Designing an antibody against Alba

An arginine stood beside a phenylalanine on a helix of Alba, offering a binder a positive charge right next to an aromatic ring. Our target was this DNA/RNA-binding protein from the TACK group of archaea, and our binder was an antibody Fv. None of these binders was made or assayed, and every structure and outcome was computed.

The target sequence: MSKANKKTEEENVAEQKEAAPSAPQKKSEPNVIYIGKKGVMAYVLSAVLQLSQSPFVVLKSRGRAISKAVDVSQVLINRFGDGKYFVKEVNLGTETLQAPDGTSRNVSTIDIVVSKKA

The starting design: VH: QVQLVQSGPEVKKPGTSMKISCKASGFIFALYLIQWVRQARGQRLEWIGWIIPRIGKTNYAQKFQERVTITRDMSTSTAYMELSSLRSEDTAVYYCAAESMGPEDEFYWGQGTLVTVSS VL: DIQMTQSPSSLSASVGDRVTITCRASQSVLIFLNWYQQKPGRAPKLLIYAASNLESGVPSRFSGSGSGTDFTLTISSLQPEDFATYYCQQLLYTPFTFGQGTKLEIK

Folding the sequences together gives this model.
Amino acid sequence: MSKANKKTEEENVAEQKEAAPSAPQKKSEPNVIYIGKKGVMAYVLSAVLQLSQSPFVVLKSRGRAISKAVDVSQVLINRFGDGKYFVKEVNLGTETLQAPDGTSRNVSTIDIVVSKKA
Amino acid sequence: QVQLVQSGPEVKKPGTSMKISCKASGFIFALYLIQWVRQARGQRLEWIGWIIPRIGKTNYAQKFQERVTITRDMSTSTAYMELSSLRSEDTAVYYCAAESMGPEDEFYWGQGTLVTVSS
Amino acid sequence: DIQMTQSPSSLSASVGDRVTITCRASQSVLIFLNWYQQKPGRAPKLLIYAASNLESGVPSRFSGSGSGTDFTLTISSLQPEDFATYYCQQLLYTPFTFGQGTKLEIK
Repeated sequence: MSKANKKTEEENVAEQKEAAPSAPQKKSEPNVIYIGKKGVMAYVLSAVLQLSQSPFVVLKSRGRAISKAVDVSQVLINRFGDGKYFVKEVNLGTETLQAPDGTSRNVSTIDIVVSKKA
Repeated sequence: QVQLVQSGPEVKKPGTSMKISCKASGFIFALYLIQWVRQARGQRLEWIGWIIPRIGKTNYAQKFQERVTITRDMSTSTAYMELSSLRSEDTAVYYCAAESMGPEDEFYWGQGTLVTVSS
Repeated sequence: DIQMTQSPSSLSASVGDRVTITCRASQSVLIFLNWYQQKPGRAPKLLIYAASNLESGVPSRFSGSGSGTDFTLTISSLQPEDFATYYCQQLLYTPFTFGQGTKLEIK
């Protein structure tokens, strides 16, 4: 993925276009960041902002995005945590998804809880 | 056109301070991590610190912790690095660099600022 | 602090040669390693980010590989404009340390 000429617009558009123009009310979980197709640093910025206002953040992802969620947690802690962030909890799981062709697929999931030290 | 433009070269006496500006244009300043690096003649690049302009949070290498201050002005999209109690070994080219924290993967370097510390 | 050690420190090569430069971190930095090219009197130029991703506008003869502690920059067929000093930098742990550099000279 090229930095200078790569537009995250396609990734954002794919995620955003699944929402209607007057977007359905999305359930907002104030301490949760869903890891998708954006670059690692975009999610890290969101997490840094969340941790400036709250004692923890949850990074949620599935399938091929799991590696990215782990990377986000490590950049967050080591680059921006100043020794004060840590992984409090990791929950692994399985989710059943419906494919567009009507078949079901199981996909691995991860929840990573990053907390501030007291 | 995306660019980082740094202030011009400086000649300073030991014991004084210097302050370099780094003006960003052509990109959204609030979505970048601004880093400062220096390079003395014939030496490796040495990392000084970063600032997250959106919230003003900074981190400094321990070597510089007591002498460096990194700031920014959001209205002018400019970062600053000030180094106090200058010594001759602070003679170097100082660079700012911008690393995207937004949706685009971008990394830019300023042109460098030569700071010479001599009596 | 993470020490970054490049090998070799200098290298003489001819146009058309394949060149390999290595970078070793004193502990794992995962994939968070950049490669830069620097010509005298110029700012560094990003070549490779996140260990293996080619920066836009950089020729495809440049490639990067590795993860953890051992990383490699490869130039598959040297061109005259490739004679420069090359640096690696880890970007996982502050301070974001650089290797000592590899000076690539014309033979």

Numbering runs sequentially along each chain. Binder residues carry VH or VL, and residues without a prefix belong to the target. That arginine was Arg79, initially salt-bridged to VH Glu99, and its neighbour was Phe80. A script chose the edits, applying each set to the current lead, which at first was the starting design.

Trial 1. We began with tyrosine in place of VH Leu31, tryptophan in place of VH Ile52, methionine in place of VH Gly102 and asparagine in place of VL Leu92. The VH residues had respectively grazed Leu45, rested on Phe80 and brushed Ala42. VL Leu92, in CDR-L3, had covered Gln74, Val75 and Asn78, with a backbone hydrogen bond to Arg79. With these in place, the binder was predicted to underperform the current lead badly. No reliable complex emerged, so crowding and lost hydrophobic contact were only suspects.

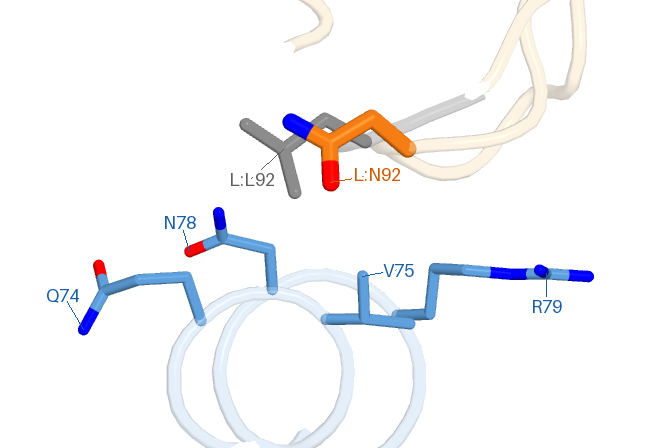
Asparagine in place of VL Leu92 near Gln74, Val75, Asn78 and Arg79, with the old side chain gray, the new one orange and target residues blue. Each close-up shows one of several predicted models, with close polar atoms joined by dashes; the text follows the consensus of the predictions, so the two can differ.

Trial 2. Next came tyrosine in place of VH Trp50, which lay against Phe80, and methionine in place of VL Ser56, which skimmed Ser2. Tryptophan replaced VL Leu91, whose backbone bonded to Arg79, and leucine replaced VL Tyr93, which met Asn78. Provided these were present, the binder's hold was expected to loosen. The tyrosine kept Phe80 and hydrogen-bonded to the Arg79 backbone, while the tryptophan reached Val75 and Arg79. But the binder shifted, VL Leu92 lost Val75 and its backbone bond, and the new leucine hardly reached Asn78. Disturbing CDR-L3 may have outweighed the gains.

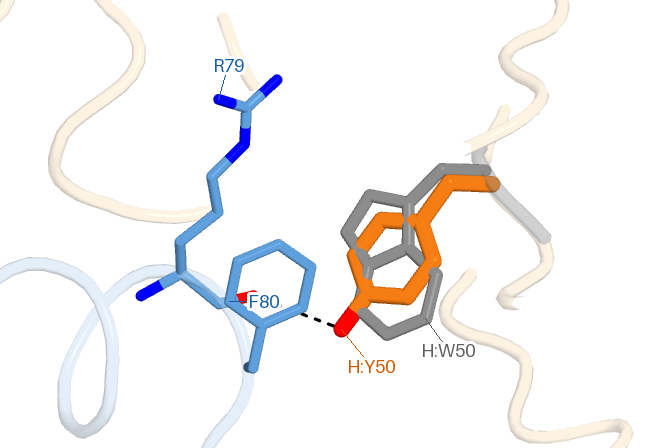
Tyrosine in place of VH Trp50, beside Arg79 and Phe80.

Trial 3. Lysine went in place of VH Arg54, which leaned on Leu49 from CDR-H2, and isoleucine in place of VL Leu54, which had no lasting contact. Assuming the binder acquired both, the modelled complex was about as stable as before. Lysine still met Leu49, probably because either basic residue could offer it a hydrocarbon stem.

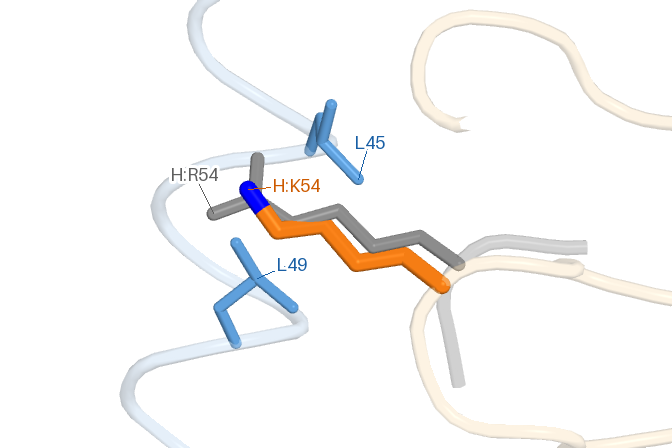
Lysine in place of VH Arg54, with Leu45 and Leu49.

Trial 4. Threonine in place of VH Ser100, which grazed Met41, came with valine in place of VL Leu92, on the Gln74 to Arg79 stretch. Computed against the current lead, the outcome was strongly negative for binding. The pose moved, threonine only brushed Lys3 and Lys6, and valine retained just Asn78. Valine was perhaps too short to span the helix surface, though the threonine could have shared the blame.

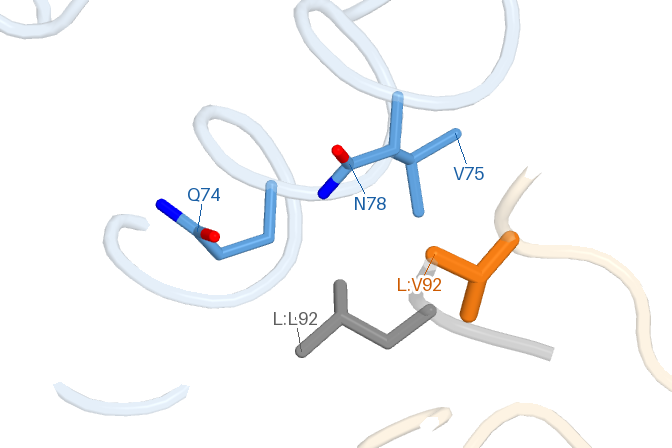
Valine in place of VL Leu92, with Gln74, Val75 and Asn78.

Trial 5. Here we had tyrosine in place of VL Leu92, on that same stretch, histidine in place of VL Tyr49, a framework residue touching Lys3, and threonine in place of VL Ser56, near Ser2. Carrying these, the binder was predicted to bind like the current lead. In a shifted pose, histidine and threonine made no steady contact. Tyrosine kept Val75, Asn78 and the Arg79 backbone bond, and added a hydrogen bond to Asn78, suggesting that a large ring could stand in for leucine.

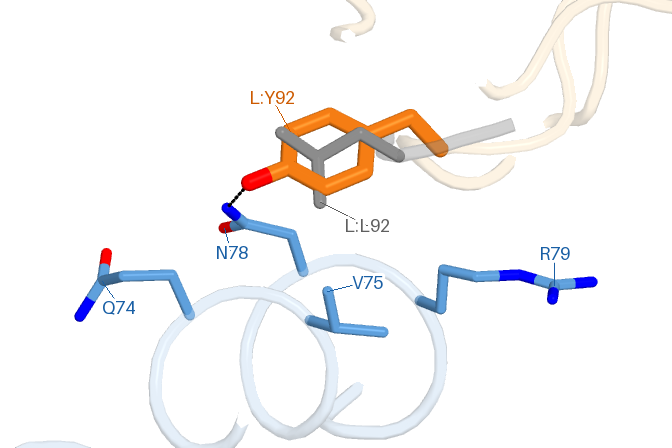
Tyrosine in place of VL Leu92, with Gln74, Val75, Asn78 and Arg79.

Trial 6. Methionine went in place of VH Ile34, which did not engage the target, and glutamine in place of VL Thr94, which lightly touched Asn78 and Arg79. If tested, this design was expected to come out ahead, and it became the current lead. Glutamine only grazed Asp82, but the binder resettled, bringing VH Glu99 against Met41 and VH Met101 against Val44, while VL Leu92 left Val75. The edited residues' own contacts did not explain the gain.

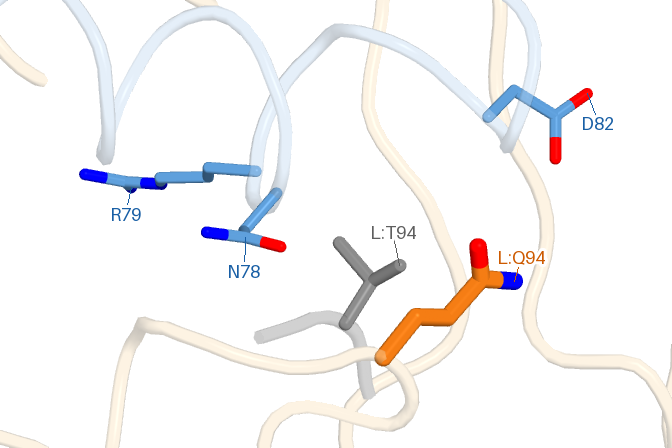
Glutamine in place of VL Thr94, with Asn78, Arg79 and Asp82.

Trial 7. We then saw glycine in place of VH Leu33, serine in place of VL Ile31 and leucine in place of VL Phe96. The old residues had respectively met Phe80, grazed Asp71 and lain along Arg79. With these in place, the binder was predicted to match the current lead, which stayed. Glycine and serine made no steady contact, while leucine still lined Arg79. As the pose moved, VL Phe32 gained Val40, possibly offsetting the losses.

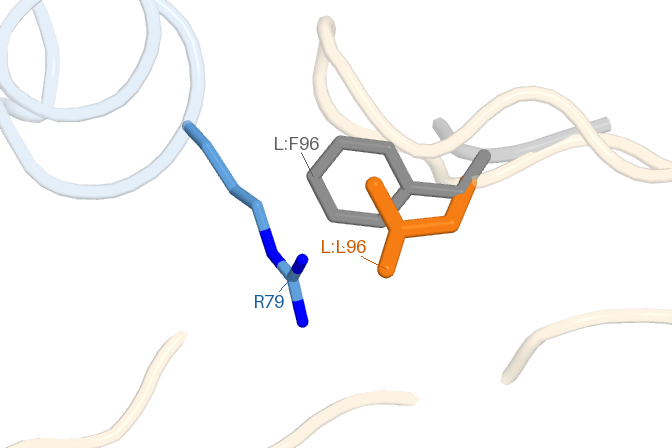
Leucine in place of VL Phe96 beside Arg79, with the old binder laid onto the new pose.

Trial 8. Tryptophan in place of VH Leu33, on Phe80, came with arginine in place of VH Ser100, near Met41. Phenylalanine replaced VL Leu91 and leucine replaced VL Phe96, both at Arg79. Provided all were present, the hold was expected to loosen sharply. The complex could not be placed with confidence. Three enlarged side chains may have overfilled the space around Arg79 and Phe80.

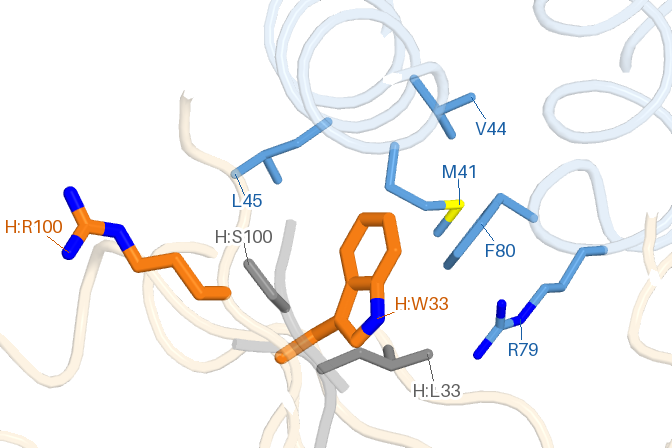
Tryptophan in place of VH Leu33 and arginine in place of VH Ser100, with Met41, Val44, Leu45, Arg79 and Phe80.

Trial 9. Leucine went in place of both VH Arg54, on Leu49, and VL Phe96, on Arg79. Isoleucine returned in place of VH Met34, and proline replaced VH Asp105, neither then in steady contact. Assuming the binder acquired these, the modelled complex was more stable, and it became the current lead. Both leucines kept their predecessors' partners. In the new pose, VH Pro103 met Lys38 and formed a backbone hydrogen bond with Gly39, although VH Lys57 lost its hydrogen bonds. Proline may have stiffened CDR-H3, and leucine plausibly suited the nonpolar Leu49, but neither was tried alone.

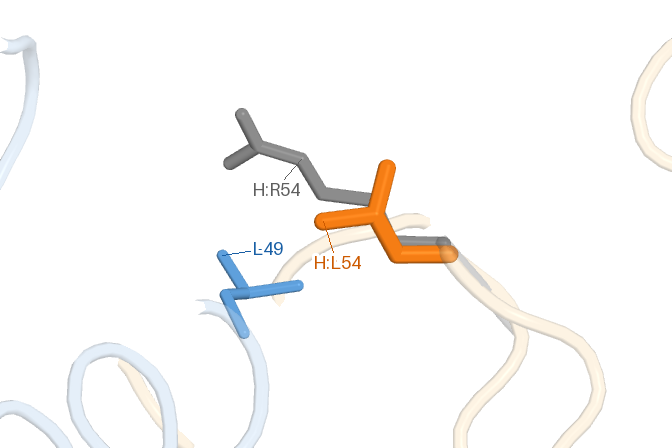
Leucine in place of VH Arg54 beside Leu49, with the old binder laid onto the new pose.

Trial 10. Valine went in place of VH Leu33, on Phe80, with leucine in place of VH Pro53 and alanine in place of VH Gly56, neither a contact residue. The computed outcome was flat for binding, and the current lead stayed. Valine only skimmed Met41, Arg79 and Phe80. New hydrogen bonds from VH Trp50 and VH Lys57 to the target backbone may have balanced the thinner cover on Phe80.

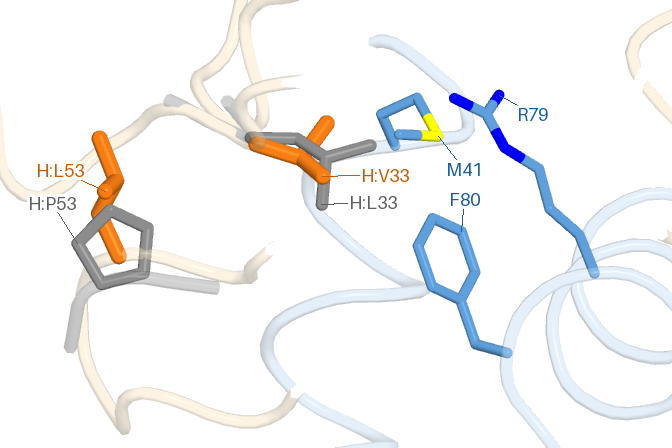
Valine in place of VH Leu33 and leucine in place of VH Pro53, with Met41, Arg79 and Phe80.

Trial 11. Leucine in place of the noncontacting VH Pro53 came with serine in place of VL Ile31, near Asp71. Asparagine replaced VL Gln94, which by now lay against Arg79 and hydrogen-bonded to its backbone. Carrying these, the binder was predicted to bind better, and it became the current lead. Asparagine preserved both interactions with a shorter amide. VH Leu54 reached Leu45, and VH Lys57 bonded to the Phe80 backbone and salt-bridged to Asp82, though VL Leu92 lost its backbone bond. CDR-H2 seemed better seated, but no single edit could take the credit.

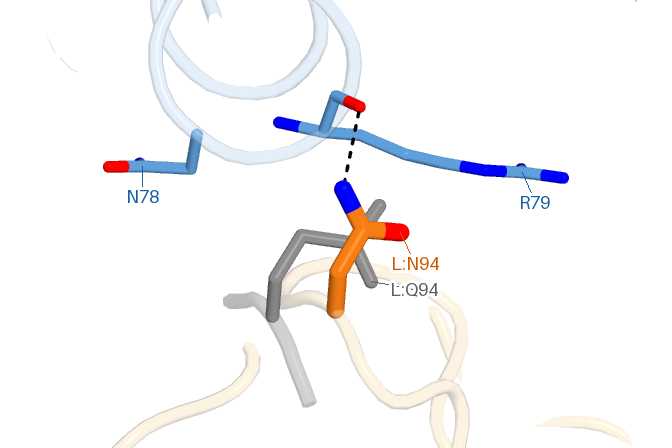
Asparagine in place of VL Gln94, with Asn78 and Arg79.

Trial 12. Phenylalanine went in place of both VL Leu92, on Gln74 and Val75, and VL Tyr93, on Asn78. If tested, this design was expected to come out level with the current lead, which stayed. The first ring covered Gln74, Val75 and Asn78, and the second kept Asn78, so the tyrosine hydroxyl appeared dispensable.

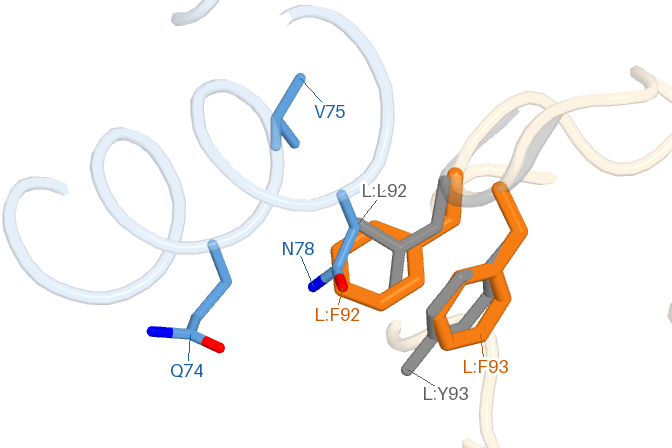
Phenylalanine in place of VL Leu92 and VL Tyr93, with Gln74, Val75 and Asn78.

Trial 13. Valine went in place of VH Glu99, which touched Met41 and salt-bridged to Arg79. Away from steady contact, arginine replaced VH Leu31, serine VH Tyr32 and methionine VH Tyr108. With these in place, the binder was predicted to underperform the current lead by far. None of the new residues held the target, and neighbours let go of Leu45 and Lys38. Leaving Arg79 without its countercharge was the likeliest cause.

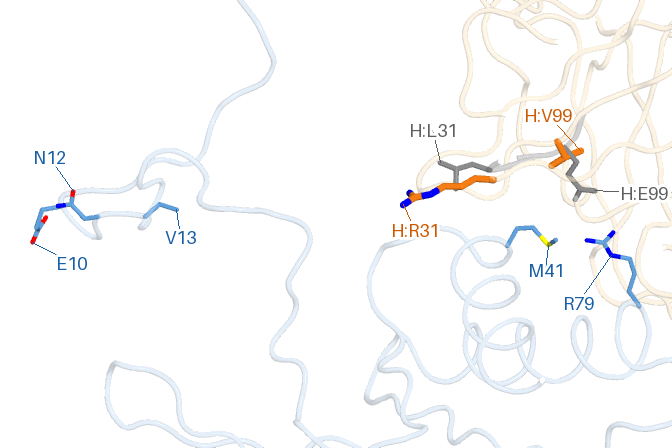
Arginine in place of VH Leu31 and valine in place of VH Glu99, with Glu10, Asn12, Val13, Met41 and Arg79.

Trial 14. Within CDR-H1, we had threonine in place of VH Ile28 and phenylalanine in place of VH Tyr32, both without steady contacts, and glycine in place of VH Leu33, on Phe80. Provided these were present, the grip was expected to stay about the same, and the current lead remained. Glycine gave up Phe80, whose other partners apparently sufficed.

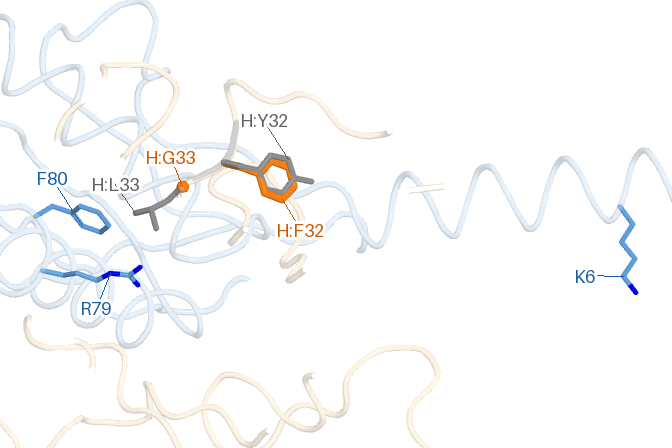
Glycine in place of VH Leu33 and phenylalanine in place of VH Tyr32, with Lys6, Arg79 and Phe80.

Trial 15. Methionine in place of VH Glu99 and phenylalanine in place of VL Leu96 altered two partners of Arg79. Phenylalanine also replaced the noncontacting VH Tyr32, and glycine replaced VL Ser56, which brushed Lys3. Assuming the binder acquired these, the modelled complex was far less stable. The pose shifted, and VL Phe96 met Arg79, but methionine made no lasting contact. Again the missing salt bridge was the natural suspect.

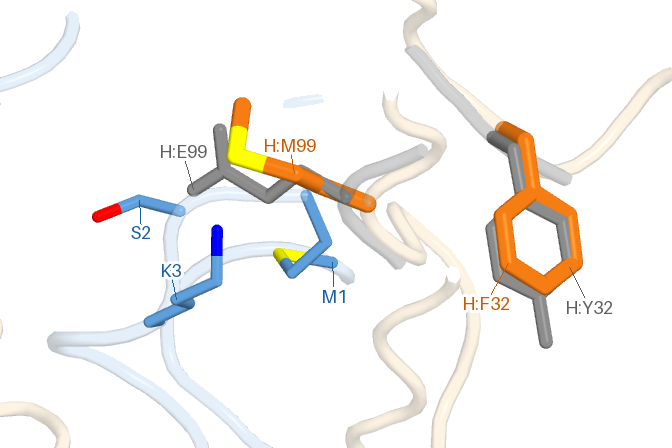
Methionine in place of VH Glu99 and phenylalanine in place of VH Tyr32, with Met1, Ser2 and Lys3 and the old binder laid onto the new pose.

Trial 16. Leucine went in place of VL Phe32, which spanned Val40, Asp71 and Val75 from CDR-L1. Isoleucine replaced VH Leu33, on Phe80, and phenylalanine replaced VL Leu96, on Arg79. Computed against the current lead, the outcome was strongly negative for binding. The latter two kept their partners, but leucine held only Val75, and VL Asn94 lost Arg79 as the binder moved. The ring's breadth probably mattered, though restoring VL Phe96, as in trial 15, may also have hurt.

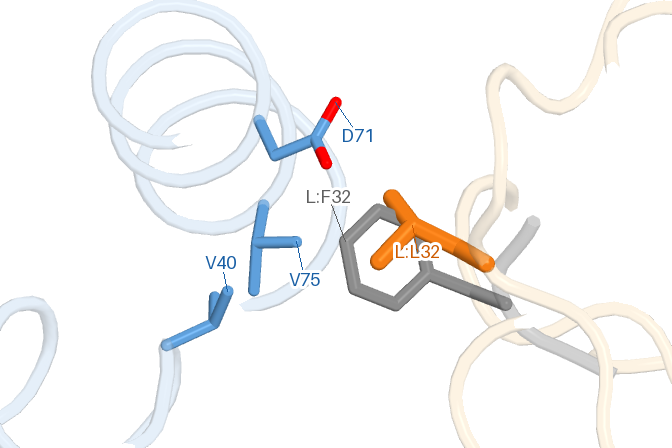
Leucine in place of VL Phe32, with Val40, Asp71 and Val75.

The best design overall came from trial 11 and was predicted to bind far better than the start, with a confidently modelled interface. It carried VH Leu53, VH Leu54, VH Pro105, VL Ser31, VL Asn94 and VL Leu96.

The final design: VH: QVQLVQSGPEVKKPGTSMKISCKASGFIFALYLIQWVRQARGQRLEWIGWIILLIGKTNYAQKFQERVTITRDMSTSTAYMELSSLRSEDTAVYYCAAESMGPEPEFYWGQGTLVTVSS VL: DIQMTQSPSSLSASVGDRVTITCRASQSVLSFLNWYQQKPGRAPKLLIYAASNLESGVPSRFSGSGSGTDFTLTISSLQPEDFATYYCQQLLYNPLTFGQGTKLEIK

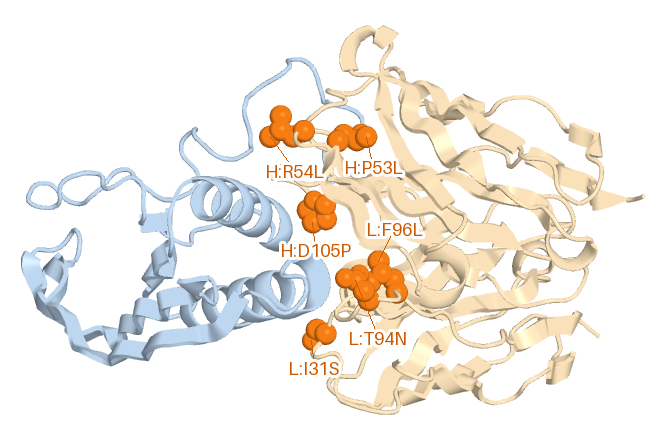
The whole final complex, with the target pale blue, the binder pale orange and side chains that differ from the start as orange spheres.

So what did Alba want? The predictions favored a glutamate at VH 99 facing Arg79, with a small amide at VL 94 and leucine at VL 96 alongside. They favored hydrophobic cover for Phe80 from VH Trp50, VH Ile52 and VH Met101, while VH 33 could shrink. The favored design also set VH Leu54 against Leu45 and Leu49, VH Lys57 against Asp82, and VH Pro103 at Lys38 and Gly39. Around Val75, the predictions favored an aromatic ring at VL 32 and leucine or an aromatic at VL 92. Although these lessons came from combined edits, the changes to avoid appeared to be removing the VH 99 charge, shrinking VL 32 or VL 92, and crowding Arg79 and Phe80 with added bulk.